Mutating a minibinder against a Wolbachia DUF7691 protein

The target is a DUF7691 domain-containing protein from Wolbachia.

Target sequence: MGIYVSSYAVRIEDLEKAIGSNDNHLYEEVSKVFDGDFGVKVNMALKDLIFNQPLHNHSADFYQYALEALCSYLGEGLHYRCDLKVGVTTDIVDNIFKSDFGLNVDIVETLISPQREQEFFSRLPISHDQCVCSGILDRSNLLSLQSQFTKIRITDSLLETLEASLNEEERNGTICSETSDKAEGYSLIADIKAHISYCVKSGFDLASFAY

Starting binder sequence: MNLIELALDAAQEAFEKSGGGSLEDLFDFFNRFLRRFFRREYRRYRRARNGEDPEDEDEDEEPDYEAFPELNDREVNREFLKLNLEFRMALAQQ

Structure prediction before any mutation:
Amino acid sequence: MGIYVSSYAVRIEDLEKAIGSNDNHLYEEVSKVFDGDFGVKVNMALKDLIFNQPLHNHSADFYQYALEALCSYLGEGLHYRCDLKVGVTTDIVDNIFKSDFGLNVDIVETLISPQREQEFFSRLPISHDQCVCSGILDRSNLLSLQSQFTKIRITDSLLETLEASLNEEERNGTICSETSDKAEGYSLIADIKAHISYCVKSGFDLASFAY
Amino acid sequence: MNLIELALDAAQEAFEKSGGGSLEDLFDFFNRFLRRFFRREYRRYRRARNGEDPEDEDEDEEPDYEAFPELNDREVNREFLKLNLEFRMALAQQ
Repeated sequence: MGIYVSSYAVRIEDLEKAIGSNDNHLYEEVSKVFDGDFGVKVNMALKDLIFNQPLHNHSADFYQYALEALCSYLGEGLHYRCDLKVGVTTDIVDNIFKSDFGLNVDIVETLISPQREQEFFSRLPISHDQCVCSGILDRSNLLSLQSQFTKIRITDSLLETLEASLNEEERNGTICSETSDKAEGYSLIADIKAHISYCVKSGFDLASFAY
Repeated sequence: MNLIELALDAAQEAFEKSGGGSLEDLFDFFNRFLRRFFRREYRRYRRARNGEDPEDEDEDEEPDYEAFPELNDREVNREFLKLNLEFRMALAQQ
């Protein structure tokens, strides 16, 4: 079993206002995301957050899922294009950052380090121990990363060339190879750069969660 | 059929052709497949738009998701979150 990192374009100020807001309409809209048995537990955690009730003894996972749902509703989810598998795609990405772009990037630490987590929860009107693996990149952090990434230029033509070198099984993700790792890593770096630029342009922060 | 349904149908067909696997294998496969699928769809969309104005055409541009509303659509993103969380919950029951 692996751990993944998902990210959301969201204004932390909107999260700040939502948590403890007692907003019934917000709760009704956000809780529609979840179905089934585990959905009930996530919605109980969501209720604790929105209505500023004493946190029940729910697992940190359900509070994290509730926060992710808030981020998705108040902002935009980026996870389906840029989810990173820790120790697999993060290694591919970090290696290419270094070998091809001369950047010493640890993408996991960039998104969800203890400092990123501390900054995230310092803005929210909740007190939550380190049971939630998350992080926030505010506008200042995003501008710094955007500046760092200006020397990276990964175009649609380059991505298409890399994908054209894959056979069907590599292209479908059935097998992995050095060739498919390069194509995937370049695609992920292009998406990371584009998402950071999108957040800067649109006035979003970037909230990330490990799961 | 919206883009998410198309992507999920294609991913499921490819996974079945590969011989399948565990639920975790399916999750890993879907993650890899969907990312590559949406990248290809974005390029197709981009090229179709650029064909309307030859002077603005630039085949060698970097990805820019602001101008591709199908991938930045809030309803599409919410549906993807729902599917992703349902997958996480199914894995937790294993």

Every structure here is modeled, and every verdict on binding is a prediction drawn from that model rather than a measurement.

The first round pairs p.Glu62Trp with p.Gln93Leu, and in this model they appear to leave the binder worse at binding the target. In the binder's loop, Glu62 forms a salt bridge with target Lys193 and a hydrogen bond to the Ile154 backbone. Tryptophan instead lies against target residues including Tyr80 and Tyr198, and the binder shifts. In helix 3, Leu93 loses the glutamine's contact with target Phe38. Neither mutation can be blamed alone. The starting design remains the parent, the best design so far.

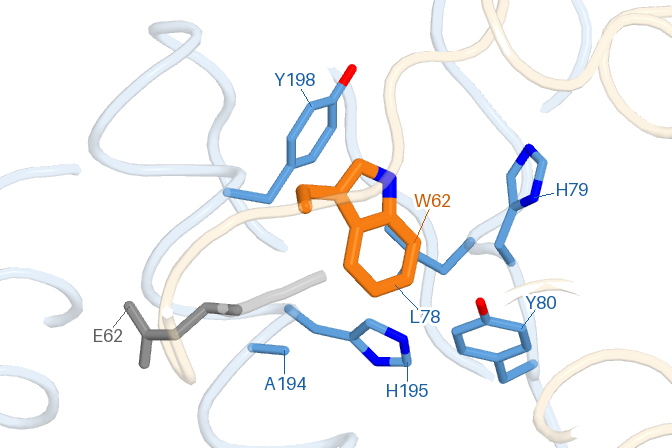
The p.Glu62Trp site, with the old binder laid onto the new pose, shows the old side chain in gray, the new in orange, and target residues including Tyr80, His195 and Tyr198 in blue. Throughout, dashed lines are the polar contacts of just the one model drawn; only those that persist from model to model count as bonds in the text.

As for p.Arg35Tyr with p.Val76Tyr, this binder is predicted to bind much like the parent. In helix 2, Tyr35 trades the arginine's salt bridge with target Glu184 for hydrogen bonds to Ser187 and Asp191, perhaps an even exchange. Binder position 76 only grazes the target as valine and finds no lasting partner as tyrosine. Neither mutation is kept.

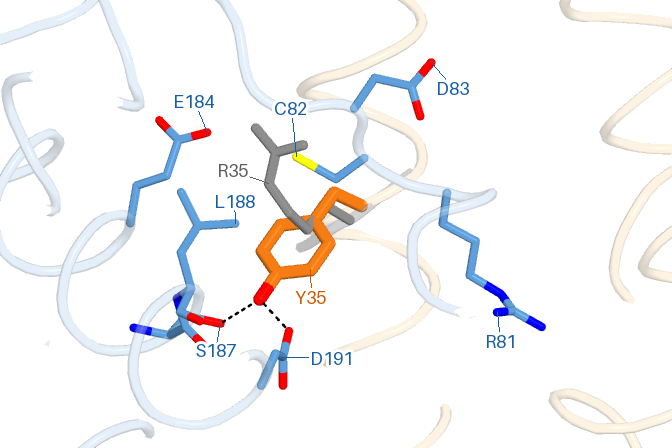
The p.Arg35Tyr site with target Arg81, Glu184, Ser187 and Asp191.

What p.Leu71Ile and p.Met89Phe do to predicted binding is strengthen it. Binder loop residue 71 keeps target Tyr80 and adds His79, while residue 89 in helix 3 keeps target Phe38 and adds Phe62. An aromatic ring plausibly suits these phenylalanines better than flexible methionine, although the credit cannot be divided. Both mutations enter the parent.

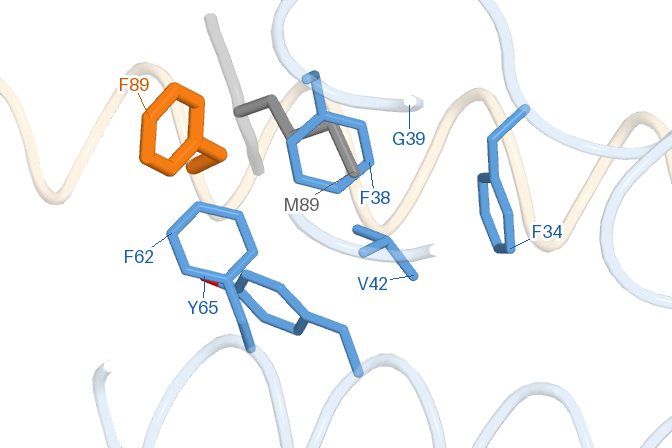
The p.Met89Phe site with target Phe34, Phe38, Phe62 and Tyr65.

In essence, p.Arg88Ala moves predicted binding neither up nor down. Alanine gives up helix 3's salt bridge to target Glu68 but still touches Tyr211, and binder Leu81 gains contact with target Phe34 and His79. The bridge may be worth little, or the new packing may offset its loss. The parent keeps Arg88.

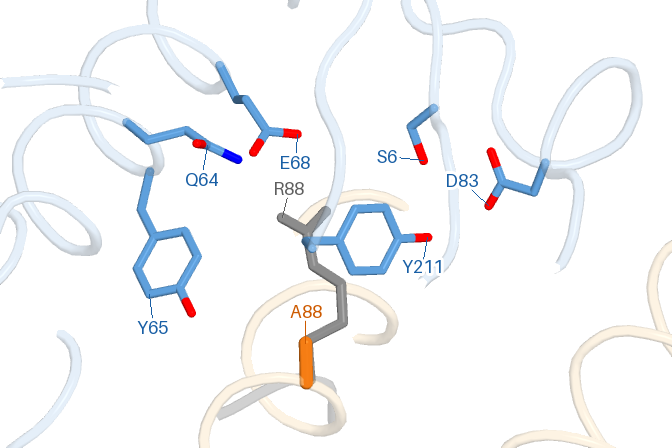
The p.Arg88Ala site with target Tyr65, Glu68 and Tyr211.

The predicted affinity conferred by p.Phe80Leu exceeds that of the parent. In helix 3, Phe80 rests against target Arg81, whereas leucine rests against target Tyr80. Binder Asn31 and Leu34 now meet that tyrosine too, and the backbone of binder Arg35 hydrogen-bonds to its backbone. The smaller side chain seems to let helices 2 and 3 close around the tyrosine together. Leu80 is carried forward.

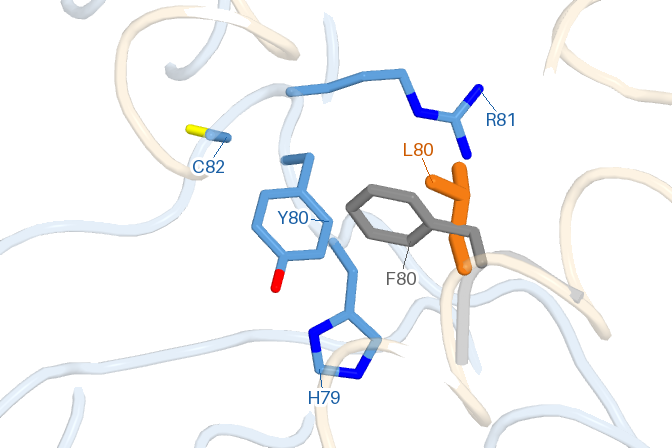
The p.Phe80Leu site with target His79, Tyr80, Arg81 and Cys82.

In this model, p.Asn84Gln appears to make the binder worse at binding. Asn84, in helix 3, touches target His79 and Tyr80 and hydrogen-bonds to Tyr211. Glutamine keeps that bond and adds others to target Ser6 and Asp83, but binder Asn31, Arg35 and Leu83 lose interactions with target Tyr80. The extra length may disturb more than the new bonds repay, and Asn84 stays.

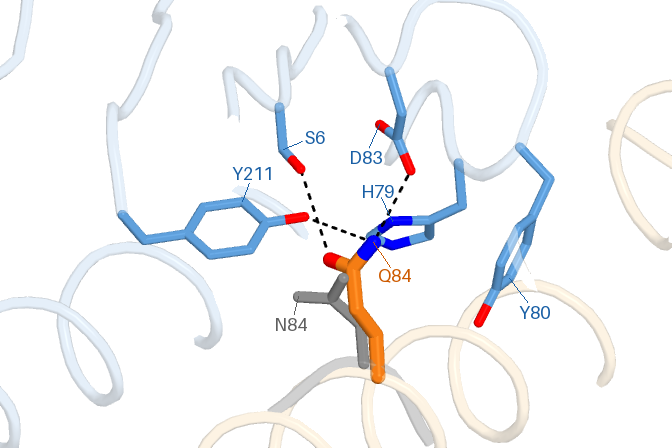
The p.Asn84Gln site with target Ser6, Tyr80, Asp83 and Tyr211.

With p.Ala67Pro, the binder is predicted to hold the target more loosely. Ala67 has no stable partner, and proline reaches target Tyr198. However, binder Glu62 and Arg35 lose hydrogen bonds to the target backbone, and binder Pro63 leaves target Ala190. Proline restricts backbone geometry and may force the loop into a less suitable shape. The mutation is dropped.

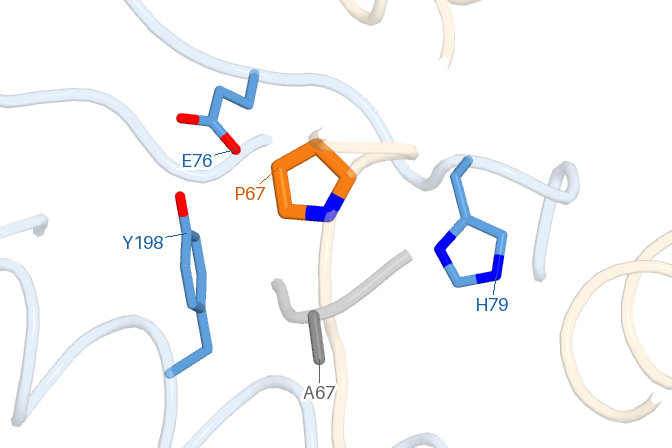
The p.Ala67Pro site, with the old binder laid onto the new pose, beside target Glu76, His79 and Tyr198.

What p.Asn31Arg does to predicted binding is leave it about as it is. Either side chain lies against target Tyr4 and Tyr80 from helix 2, and the added charge finds no salt bridge. Elsewhere, binder Tyr65 gains a hydrogen bond to target Glu76, while binder Arg35 loses its backbone bond to target Tyr80. Asn31 is retained.

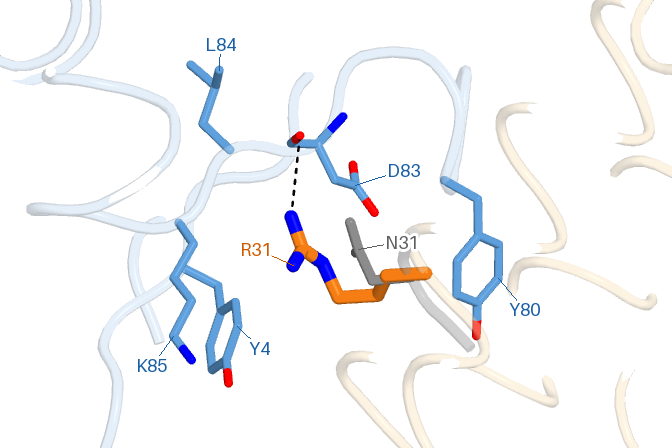
The p.Asn31Arg site with target Tyr4, Tyr80, Asp83 and Lys85.

Essentially, p.Ala14Pro pushes modeled binding in neither direction. Ala14, in helix 1, only brushes target Asn172 and Thr174. Proline settles against the former and makes a backbone hydrogen bond with the latter. These contacts may be too peripheral to matter, or proline's usual cost in a helix may cancel them. The parent stands.

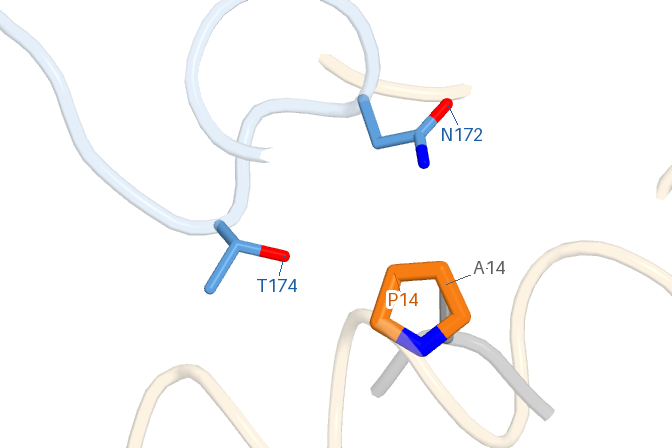
The p.Ala14Pro site with target Asn172 and Thr174.

The computed affinity conferred by p.Arg78Trp trails far behind that of the parent. Arg78, in helix 3, leans on target Val33, but with tryptophan the binder cannot be placed reliably at all. A bulky, rigid ring may not fit where a flexible chain does, though there are no trustworthy new contacts to explain the result. Arg78 stays.

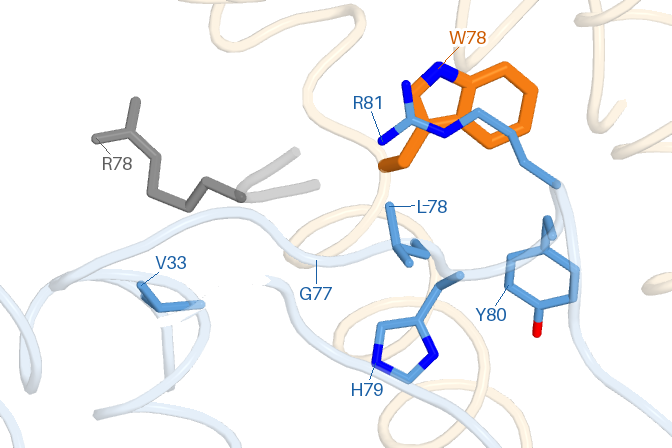
The p.Arg78Trp variant laid onto the earlier design's pose, with target Val33 and Gly77 through Arg81.

In this model, p.Tyr65Val appears to leave the binder no better or worse at binding. Both loop residues cover target Ala194 and His195, with valine touching Tyr198 in place of Asp191. A small nonpolar side chain therefore seems sufficient for this patch. The parent keeps Tyr65.

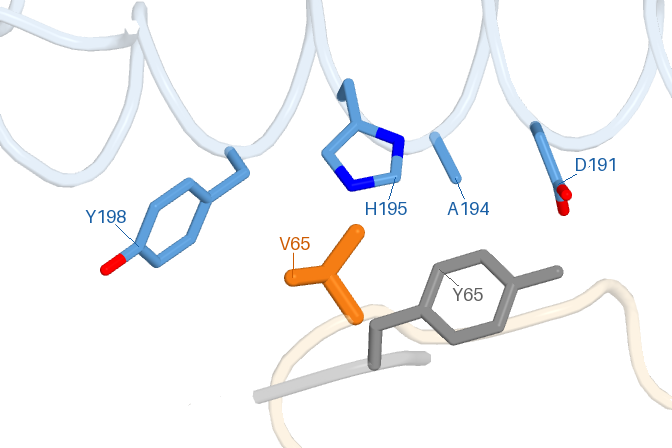
The p.Tyr65Val site with target Asp191, Ala194, His195 and Tyr198.

As for p.Arg43Val, the variant is expected to bind about as tightly as the parent. Valine, in helix 2, stays against target Glu160 but loses Leu159 and the salt bridge with Glu163. Binder Arg39 takes over the contact with target Leu159, which may soften the loss, and salt bridges exposed to water often contribute little. The mutation is not kept.

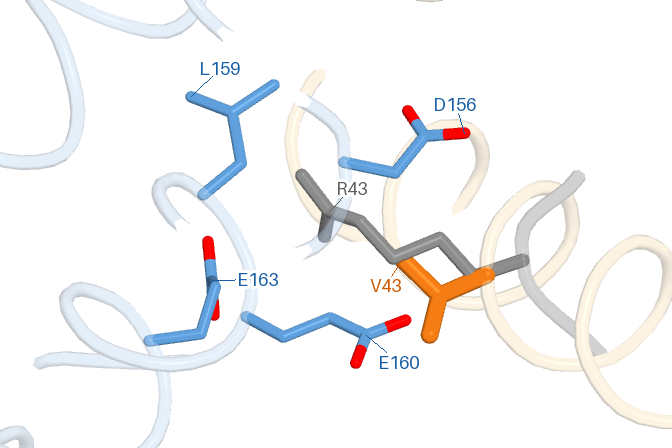
The p.Arg43Val site with target Leu159, Glu160 and Glu163.

What p.Asn84Phe does to predicted binding is weaken it. The ring cannot make asparagine's hydrogen bond to target Tyr211, and it meets Arg81 instead of His79 and Tyr80. Binder Asn31, Leu34 and Arg35 also lose interactions with target Tyr80. A polar and a nonpolar replacement have now disturbed the same cluster, which suggests that size is the difficulty. Asn84 remains.

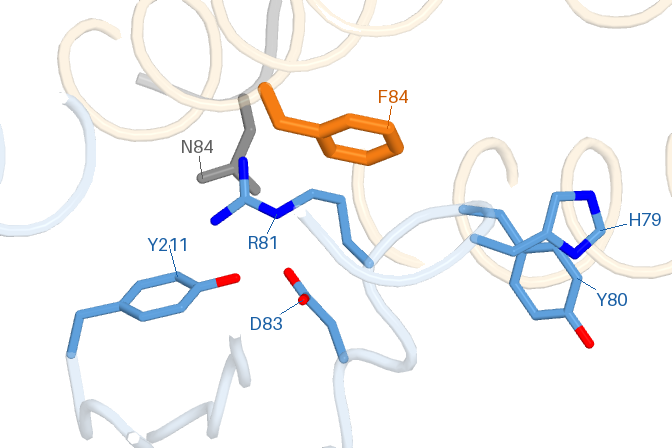
The p.Asn84Phe site with target His79, Tyr80, Arg81 and Tyr211.

Taken together, p.Ala48Arg and p.Leu85Phe push predicted binding downward. Position 48, in helix 2, has no persistent target contact in either form. In helix 3, Leu85 sits among target Phe34, Phe38 and Tyr65, and phenylalanine exchanges Phe38 for the charged Glu68. Helix 2 also loses contacts with target Tyr80. Suspicion falls on position 85, but this round does not isolate it. Both mutations are dropped.

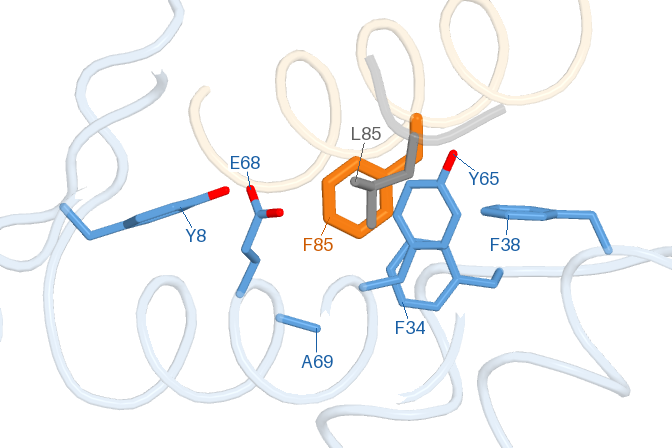
The p.Leu85Phe site with target Phe34, Phe38, Tyr65 and Glu68.

The modeled affinity conferred by p.Phe27Arg exceeds that of the parent. Phe27, in helix 2, touches target Met1, Tyr4 and Tyr211. Arginine keeps Tyr4 and hydrogen-bonds to the target's Gly2 backbone, so its nonpolar stem and polar tip may both find use. Farther away, binder Arg40 gains a salt bridge with target Glu163, although binder Arg39 approaches the similarly charged target Arg81. Arg27 joins the parent.

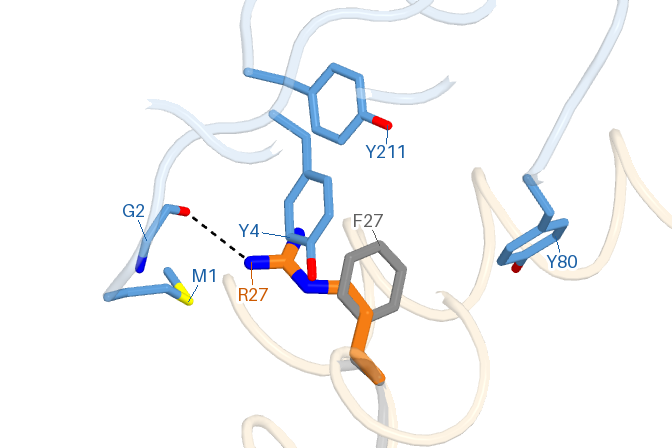
The p.Phe27Arg site with target Met1, Gly2, Tyr4 and Tyr211.

In this model, p.Pro63Val appears to leave the binder less able to bind. Valine preserves the loop's contact with target Ala190 and adds a backbone hydrogen bond with Ile154. Yet binder Arg35 and Phe38 lose hydrogen bonds to target Tyr80 and Arg81, respectively. Proline's stiffness may help seat the rest of the binder, though the local contacts do not explain the decline. Pro63 stays.

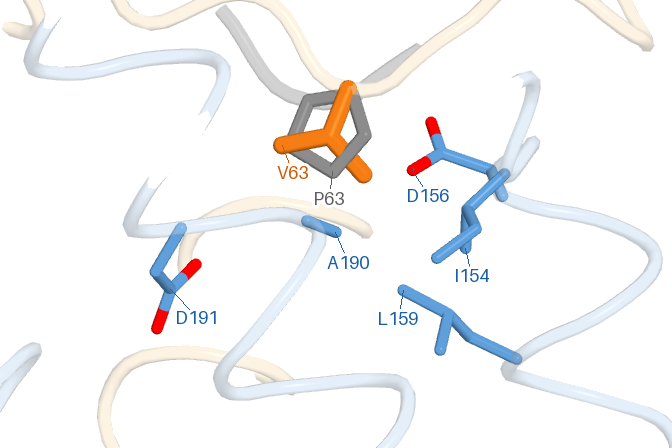
The p.Pro63Val site with target Ile154, Asp156 and Ala190.

When p.Asn84Gln returns on the parent carrying Arg27, the binder is again predicted to bind more loosely. Glutamine still touches target Tyr80 and trades the hydrogen bond to Tyr211 for bonds to Ser6, His79 and Asp83. As with each earlier replacement here, binder Arg35 loses its bond to the target's Tyr80 backbone, which seems to matter more than the added bonds. The parent is unchanged.

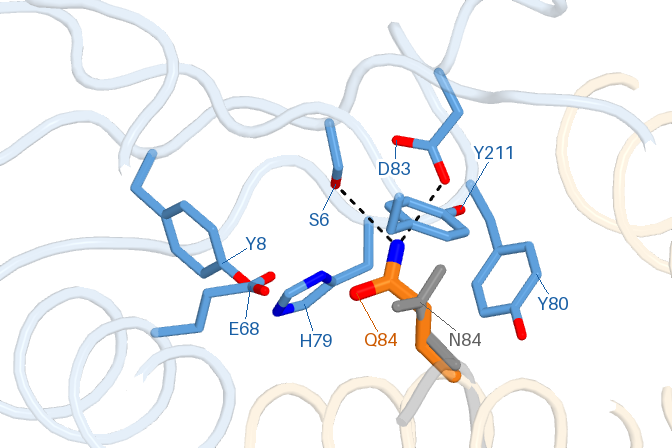
The p.Asn84Gln site with target Ser6, His79, Tyr80, Asp83 and Tyr211.

What p.Leu85Phe alone does to predicted binding is weaken it, so the loss does not require a mutation at position 48. The ring again leaves target Phe38 for Glu68, and binder Arg27 and Arg35 lose their bonds to the backbones of target Gly2 and Tyr80. Branched leucine probably fits this aromatic patch better than another ring does. Leu85 is retained.

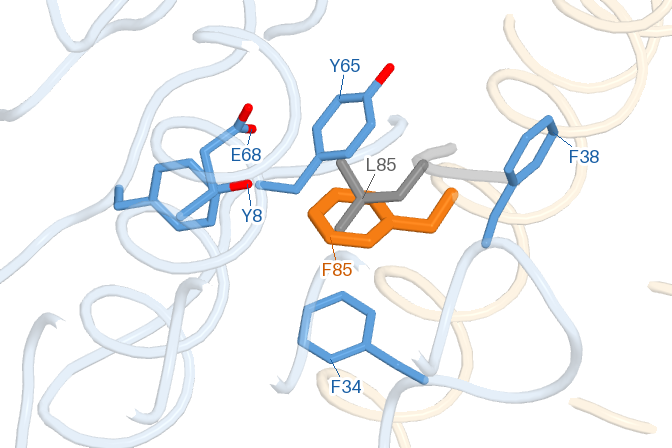
The p.Leu85Phe site with target Tyr8, Phe34, Phe38, Tyr65 and Glu68.

The best design overall carries p.Phe27Arg, p.Leu71Ile, p.Phe80Leu and p.Met89Phe, and it is predicted to bind far better than the starting design, with a confidently modeled interface.

Final binder sequence: MNLIELALDAAQEAFEKSGGGSLEDLRDFFNRFLRRFFRREYRRYRRARNGEDPEDEDEDEEPDYEAFPEINDREVNRELLKLNLEFRFALAQQ

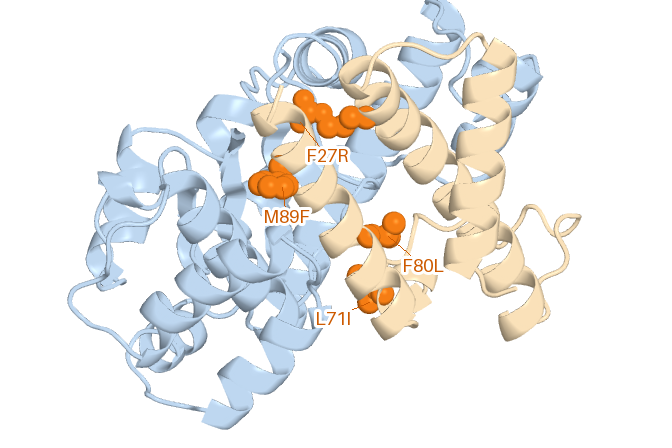
The whole final complex, with the target in pale blue, the binder in pale orange, and side chains that differ from the start as orange spheres.

The predictions favor a binder that surrounds target Tyr80, with leucine at binder position 80, a small polar asparagine at 84, and positions 31, 34 and 35 closing in from helix 2. On the target's aromatic patch of Phe34, Phe38, Phe62 and Tyr65, they favor leucine at binder position 85 and phenylalanine at 89, the latter introduced only alongside Ile71. Near target Gly2 and Tyr4, they favor arginine at binder position 27, which can both pack and donate a hydrogen bond. Arginines along helix 2 complement target Asp156, Glu160, Glu163 and Glu184, although binder Arg43 appears replaceable, and positions 31, 65 and 88 elsewhere also tolerate a change.

The predictions disfavor larger side chains at binder positions 84 and 85, removing the loop's proline at 63 or adding one at 67, the pairing of Trp62 with Leu93, and above all tryptophan at 78. A new hydrogen bond or a bigger ring is best judged by what it displaces, because many variants predicted to bind more weakly gain a local contact while losing part of their hold on target Tyr80.